The starting design was a nanobody (VHH) of 116 residues, modelled against a Streptococcus phage protein and sitting on a largely helical, methionine-rich surface. Every structure and binding outcome here came from computation, not experiment.

Target sequence: MHDSIENWEQAPKHAHSTMNNLLLKAVTDRNAKQLREERGGYNGIDSLTSDELEQYQAFEDMVIAMIGLNMSYQEIKAMAFRNKKTRQRSA

Starting binder sequence: QVQLQESGGGLVQPGGSLRLSCAASGDISGFPLLGWYRQSPGKQRELVATIPIDGNSRHVYSVKGRFTISRENAKNAWYLQMNSLKPEDTGVYYCHAFSVLPPSSWGQGTQVTVSS

Co-folded model of the target and the binder:
């Protein structure tokens, strides 16, 4: 993801941390700060379970594709959280 | 889980056209993003085009105006129409369904060869 952000014309402010927190929030409903506080660790990513890390990597691949096509941060965020609509989150 | 199968590849002359199809074993309306990738010999797999479930399709610059991605949710399928093909388009083309919750799905690939 780092290389994709460097070429991204529509990158948000603090793009690296913003996008890492987007990925973490999509997978865990937590940002890096919350994960460190709740689970320990150093950067949030290091506290993910094996299943969570697999989902993080799959979601990262999707985001890299969208950045490579010069999508805006808002478009990427909207896509990332579409699967979290109330109907699909009933569990 | 969803299994994907590509079809429509083959040998074609420069300037020719092919239509690639991706058939999914199940409902694709739950995947926020569908795409096509390609891999040329000795290169990494690269993105070609994506189509979101509720937005406009996007294509990489090298194929813009020549390739068109489309989807048919009712048939659990999406397509890549490839026009004005060039030798540099040669490679194995993979369809892909992006997911956040279940693992993303890949097809096995279909060979496209553009040769005079």

Residues were numbered sequentially along each chain, without an antibody numbering scheme. The binder's Leu33 (CDR1), Phe98 and Val100 (CDR3) covered target Phe59, Asp61, Met62 and Ala65, while framework Leu47 lay on target Ala65 and Leu69. In CDR2, Pro52 met target Met79, and Asp54 and Arg58 formed salt bridges with target Arg82 and Glu75, respectively. Each mutant was compared with the parent sequence, the best design up to that point.

The swaps p.Pro32Arg + p.Pro52Arg + p.His59Ser lowered predicted affinity. The prolines had rested on target Asn83 and Met79, and His59 had grazed target Leu69. The mutant could not be placed reliably; arginines may have been unwelcome near hydrophobic Met79 and positive Arg82.

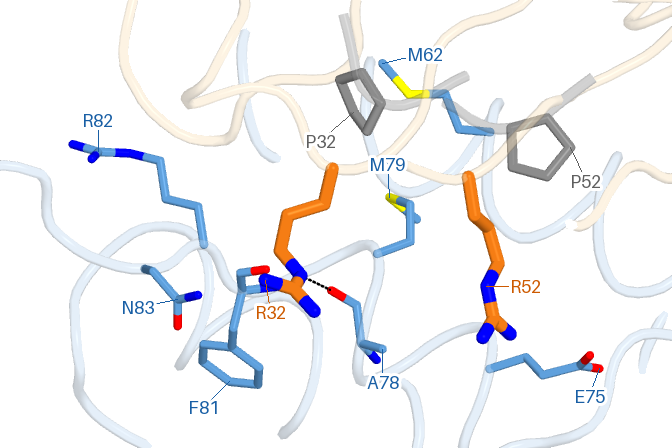
Close-up of p.Pro32Arg + p.Pro52Arg near target Met79, Arg82 and Asn83, with old side chains gray, new ones orange and target residues blue. Only one of the repeated predictions is pictured each time, with dashes for its possible hydrogen bonds; a bond that most other predictions lack is treated as absent in the text.

The p.Leu33Thr + p.Pro52Ser mutant was thought to be less able to bind. Small hydroxyl side chains replaced nonpolar ones that had met target Met62 and Met79. No dependable pose emerged, perhaps because polar groups suited those methionines poorly.

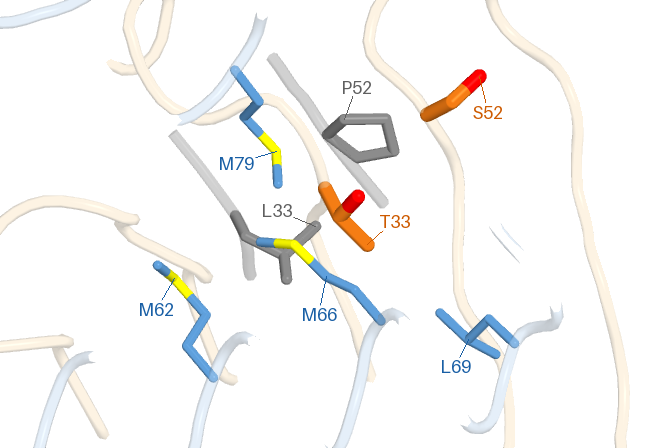
The p.Leu33Thr + p.Pro52Ser swaps beside target Met62, Met66 and Met79.

Per the model, p.Ile53Ser + p.Arg58Tyr + p.Pro103Arg probably left affinity about the same, and the parent sequence stayed. In a shifted pose, Ser53 only skimmed target Arg82, which isoleucine had pressed against. Tyr58 kept contact with target Leu69 but gave up Met71 and the Glu75 salt bridge. Arg103 in CDR3 brushed target Gln55, and Phe98 left target Ala65.

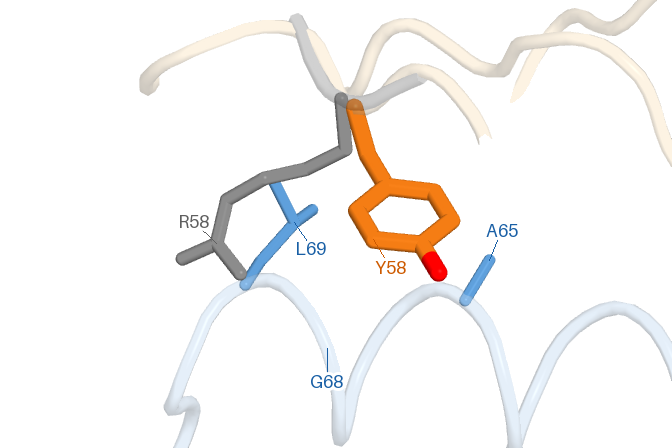
The p.Arg58Tyr swap near target Ala65, Gly68 and Leu69, with the old binder laid onto the new pose.

With p.Ile53Asp + p.Arg58Asn, predicted binding persisted essentially unchanged, and neither swap was kept. Asp53 lay only loosely against target Arg82 and Asn83, and the shorter Asn58 had no stable partner. The bridge from Arg58 to target Glu75 again appeared dispensable.

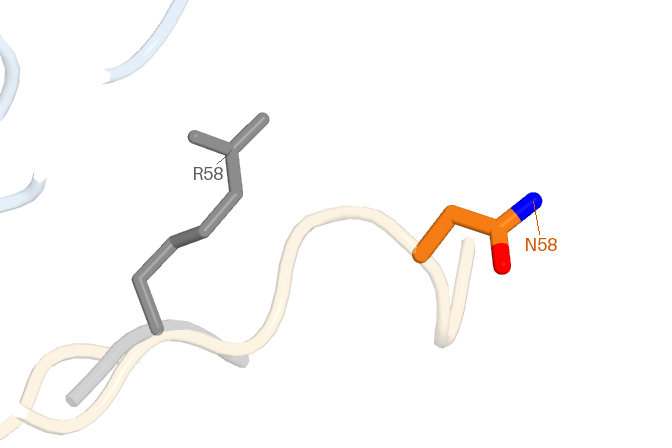
The p.Arg58Asn swap, with the old binder laid onto the new pose and no target residue near enough to draw.

What p.Gly30His + p.Thr50Asp did to predicted binding was reduce it. Gly30 in CDR1 had made no lasting contact, whereas Thr50 in CDR2 had leaned on target Leu69. The mutant's placement was uncertain, but a carboxylate against leucine was a plausible liability.

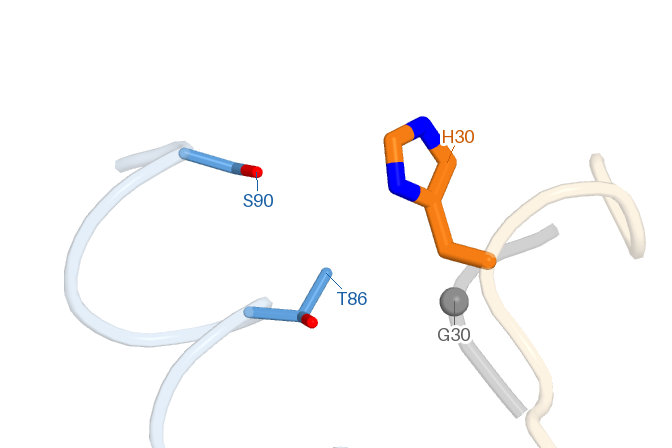
The p.Gly30His swap near target Thr86 and Ser90.

The pair p.Pro32Asp + p.Ile53Gln kept predicted affinity roughly level and was not adopted. The old side chains had contacted target Asn83 and Arg82. Their polar replacements yielded no trustworthy pose, so contacts could not explain the tie.

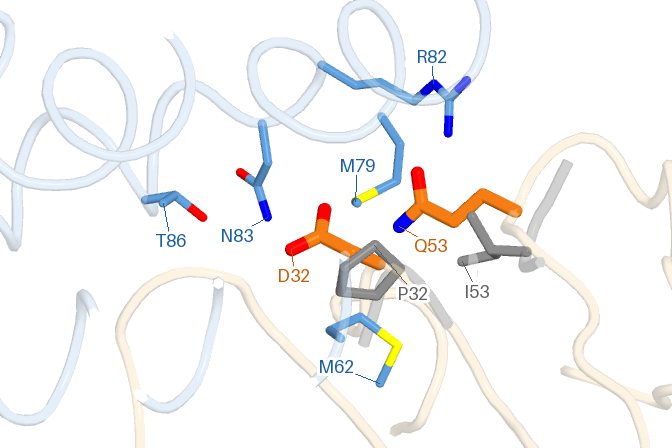
The p.Pro32Asp + p.Ile53Gln swaps near target Met79, Arg82 and Asn83.

The p.Arg58Lys + p.Pro102Arg mutant was predicted to be better able to bind and became the parent sequence. Lys58 kept only a light touch on target Leu69, losing Met71 and Glu75. Arg102 in CDR3 made a backbone hydrogen bond with target Gln55, where proline had had no steady partner. The pose moved: Leu33 reached target Met79, and framework Tyr37 met target Asp61 and hydrogen-bonded to the backbone of target Ala58. Meanwhile Leu47 and Thr50 left target Leu69. The gain may have reflected this reseating as much as either side chain.

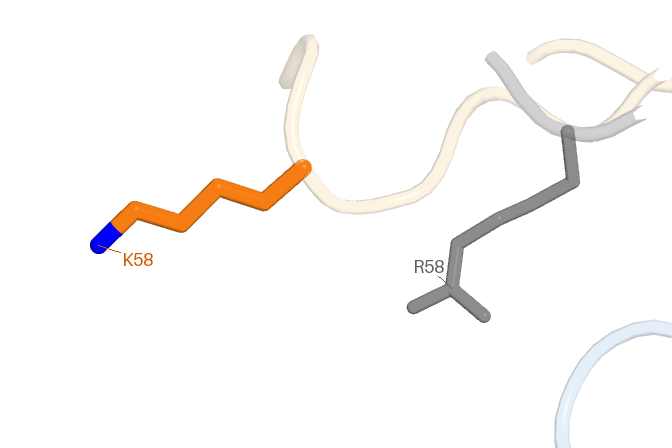
The p.Arg58Lys swap, with the old binder laid onto the new pose and no target residue within drawing range.

According to the model, p.Pro52Gly + p.Phe98Tyr probably lowered affinity. Glycine removed the side chain resting on target Met79, and tyrosine added a hydroxyl to a ring seated among target Gln55, Phe59 and Met62. Either could have disturbed nonpolar packing, though the pose was too uncertain to tell.

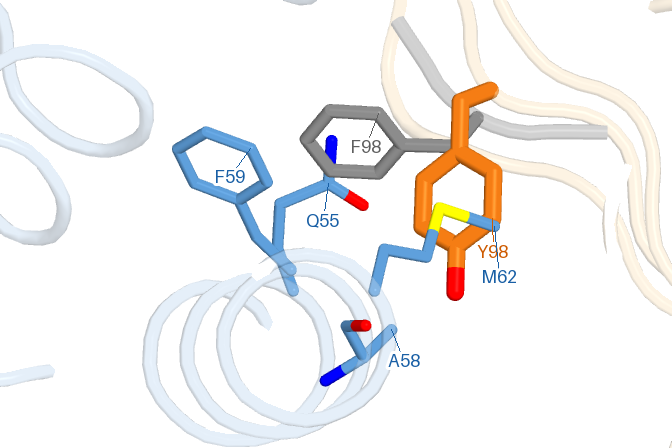
The p.Phe98Tyr swap among target Gln55, Ala58, Phe59 and Met62, with the mutant laid onto the earlier pose.

For p.Pro32Asn + p.Leu33Ala + p.Pro52Leu, computed binding improved, and all three swaps were carried forward. Where Pro32 had by now only grazed the target, Asn32 lay against target Met79 and hydrogen-bonded to its backbone. Leu52 maintained hydrophobic contact with that methionine, while Ala33 gave up most of leucine's packing on target Met62, Met66 and Met79. The binder shifted again, returning Leu47 to target Ala65 and Leu69 and Lys58 to target Met71, while Tyr37 lost its hydrogen bond. An amide able to grip the backbone may have helped, but no swap was isolated.

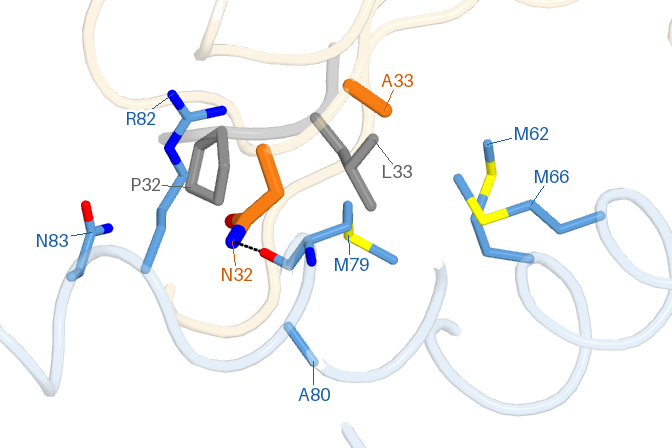
The p.Pro32Asn + p.Leu33Ala swaps near target Met62, Met66 and Met79.

The effect of p.Asn56Thr + p.Ser104Asn on predicted binding was to improve it, giving a new parent sequence. Position 56 in CDR2 had no consistent contact before or after, and position 104 in CDR3 still only brushed target Ala58. The contacts did not account for the gain.

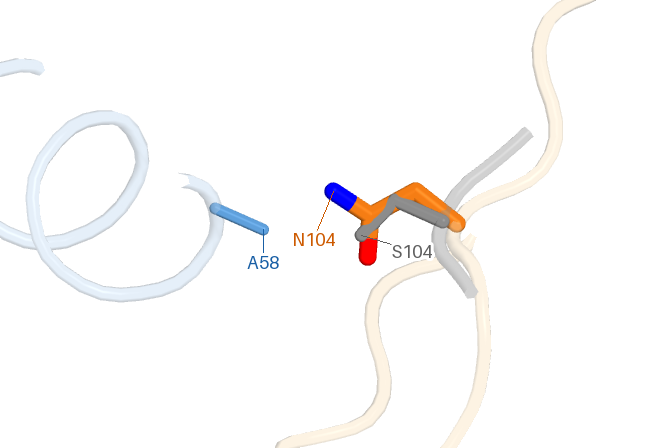
The p.Ser104Asn swap beside target Ala58.

Introducing p.Leu52Phe + p.Asn104Asp lowered modelled affinity. Phe52 extended leucine's contact with target Met79 to Met66 and Met71, while Asp104 lost the faint touch on target Ala58. Broader contact was thus not enough; the rigid ring may have fitted poorly, or the new charge may have been unfavorable.

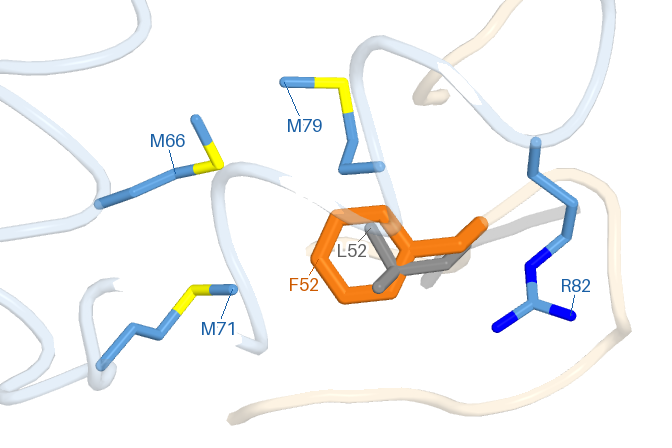
The p.Leu52Phe swap among target Met66, Met71, Met79 and Arg82.

The p.Asp54Ser + p.Phe98Leu mutant was expected to be less able to bind. Neutral Ser54 forfeited the salt bridge to target Arg82. Leu98 held target Phe59 and Met62 but traded Met79 for Ala58. Asn32 and Val100 gained contact with target Phe59, and Val100 left target Ala80. The missing charge pair and the smaller hydrophobic side chain were both plausible causes.

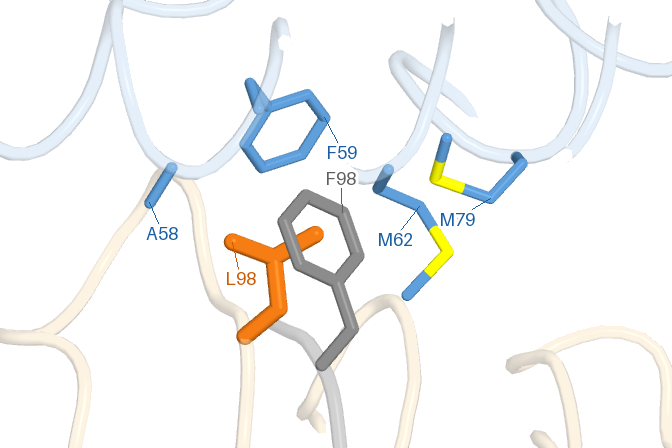
The p.Phe98Leu swap among target Ala58, Phe59, Met62 and Met79.

Per the model, p.Asn32Gln + p.Ile53Asp probably boosted affinity, and both swaps entered the parent sequence. The longer Gln32 kept asparagine's hold on target Met79 and also hydrogen-bonded to the backbone of target Ala80. Asp53 replaced nonpolar contact with a salt bridge to target Arg82, while Val100 moved from target Ala80 to Val27 and Phe59. Asp53 had formed no such bridge in the earlier mutant carrying it, suggesting that its value depended on the pose and its neighbors.

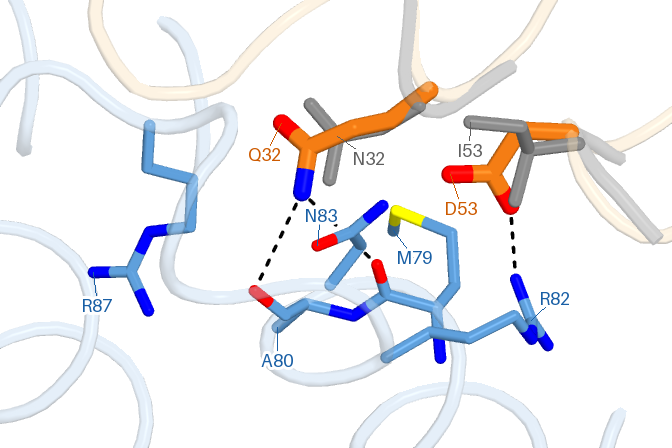
The p.Asn32Gln + p.Ile53Asp swaps near target Met79, Ala80 and Arg82.

With p.His59Pro + p.Phe98Arg, predicted binding deteriorated sharply, and no credible pose remained. His59 had been marginal at target Leu69, but Phe98 had sat among target Ala58, Phe59, Met62 and Met79. Burying a charge there was probably costly, and proline may also have strained the CDR2 backbone.

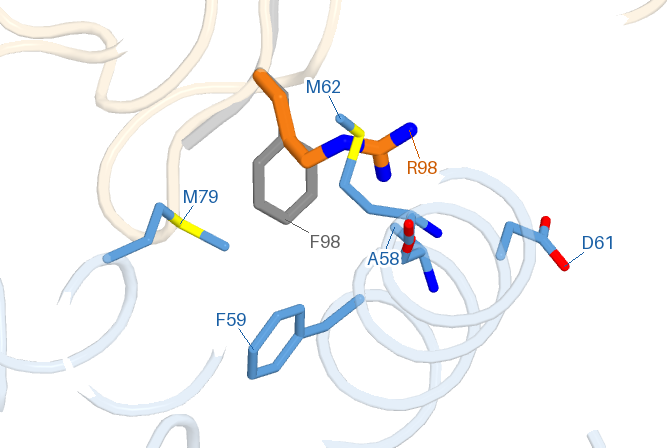
The p.Phe98Arg swap near target Phe59, Met62 and Met79, with the mutant laid onto the earlier pose.

What p.Asp53Ser + p.Leu101Ser did to computed binding was weaken it. Ser53 lost the salt bridge to target Arg82. Leu101 in CDR3 had lain against target Val27 and Arg87, whereas serine merely skimmed target Gln55, and Val100 also lost Val27. Both charge pairing and hydrophobic cover diminished, so either could have been responsible.

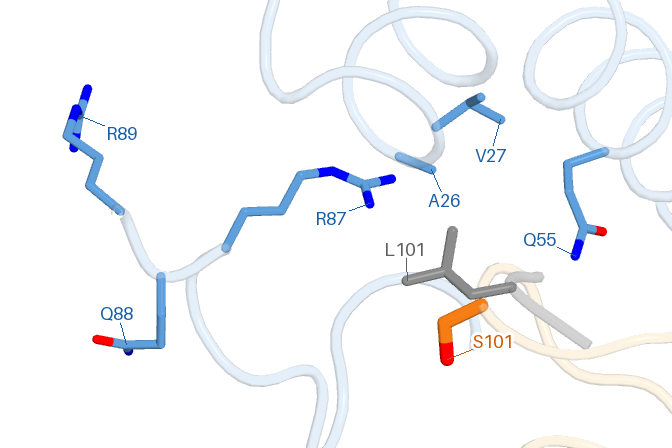
The p.Leu101Ser swap near target Val27, Gln55 and Arg87.

The swaps p.Asp53Thr + p.Leu101Trp reduced predicted affinity. Thr53 offered target Arg82 a hydrogen bond in place of the salt bridge. Trp101 lost leucine's contact with target Val27 and only brushed Ala26, Gln55, Ala80 and Arg87. A neutral bond may have been a poor substitute, and the indole may have been too bulky to settle.

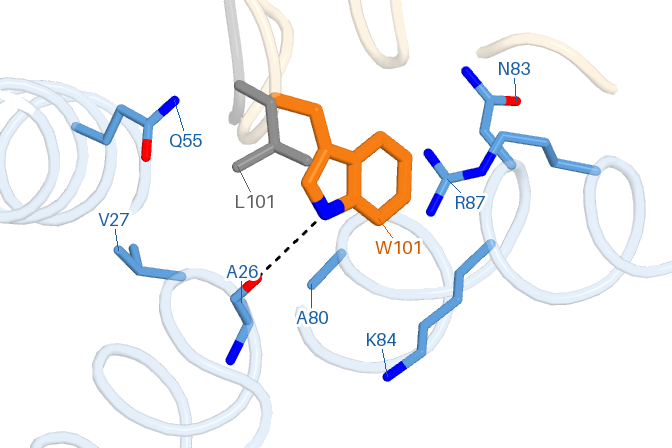
The p.Leu101Trp swap near target Ala26, Val27, Gln55, Ala80 and Arg87.

The best design overall was the parent sequence established by p.Asn32Gln + p.Ile53Asp. Relative to the start, it carried p.Pro32Gln + p.Leu33Ala + p.Pro52Leu + p.Ile53Asp + p.Asn56Thr + p.Arg58Lys + p.Pro102Arg + p.Ser104Asn. It was predicted to bind far better, through a confidently modelled interface.

Final binder sequence: QVQLQESGGGLVQPGGSLRLSCAASGDISGFQALGWYRQSPGKQRELVATILDDGTSKHVYSVKGRFTISRENAKNAWYLQMNSLKPEDTGVYYCHAFSVLRPNSWGQGTQVTVSS

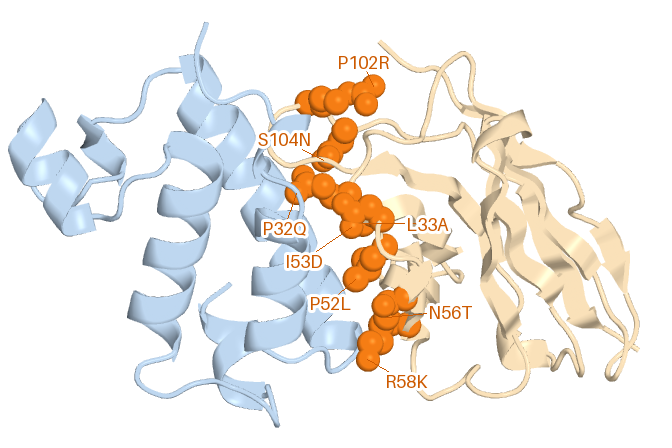
The whole final complex, with the target pale blue, the binder pale orange and side chains differing from the start as orange spheres.

Overall, the predictions favored hydrophobic cover of the target's helices, edged by polar anchors. Binder Phe98 sat on target Ala58, Phe59, Met62 and Met79, and medium aliphatic side chains surrounded it: Leu52 on Met79, Val100 on Ala26, Val27 and Phe59, and Leu101 on Val27 and Arg87. Framework Tyr37, Leu47 and Val60 covered target Ala65 and Leu69. The favored anchors were an amide at position 32, reaching the target backbone at Met79 and Ala80, and acids at 53 and 54, paired with target Arg82. Lys58 ended up bridged to target Glu75, although earlier mutants had tolerated losing that pairing.

The predictions disfavored mutants that put charged or polar groups on the nonpolar surface, replaced Phe98, made Leu52 or Leu101 aromatic, or neutralized an acid paired with target Arg82. Because swaps always came in combination, these single-position preferences remained inferences.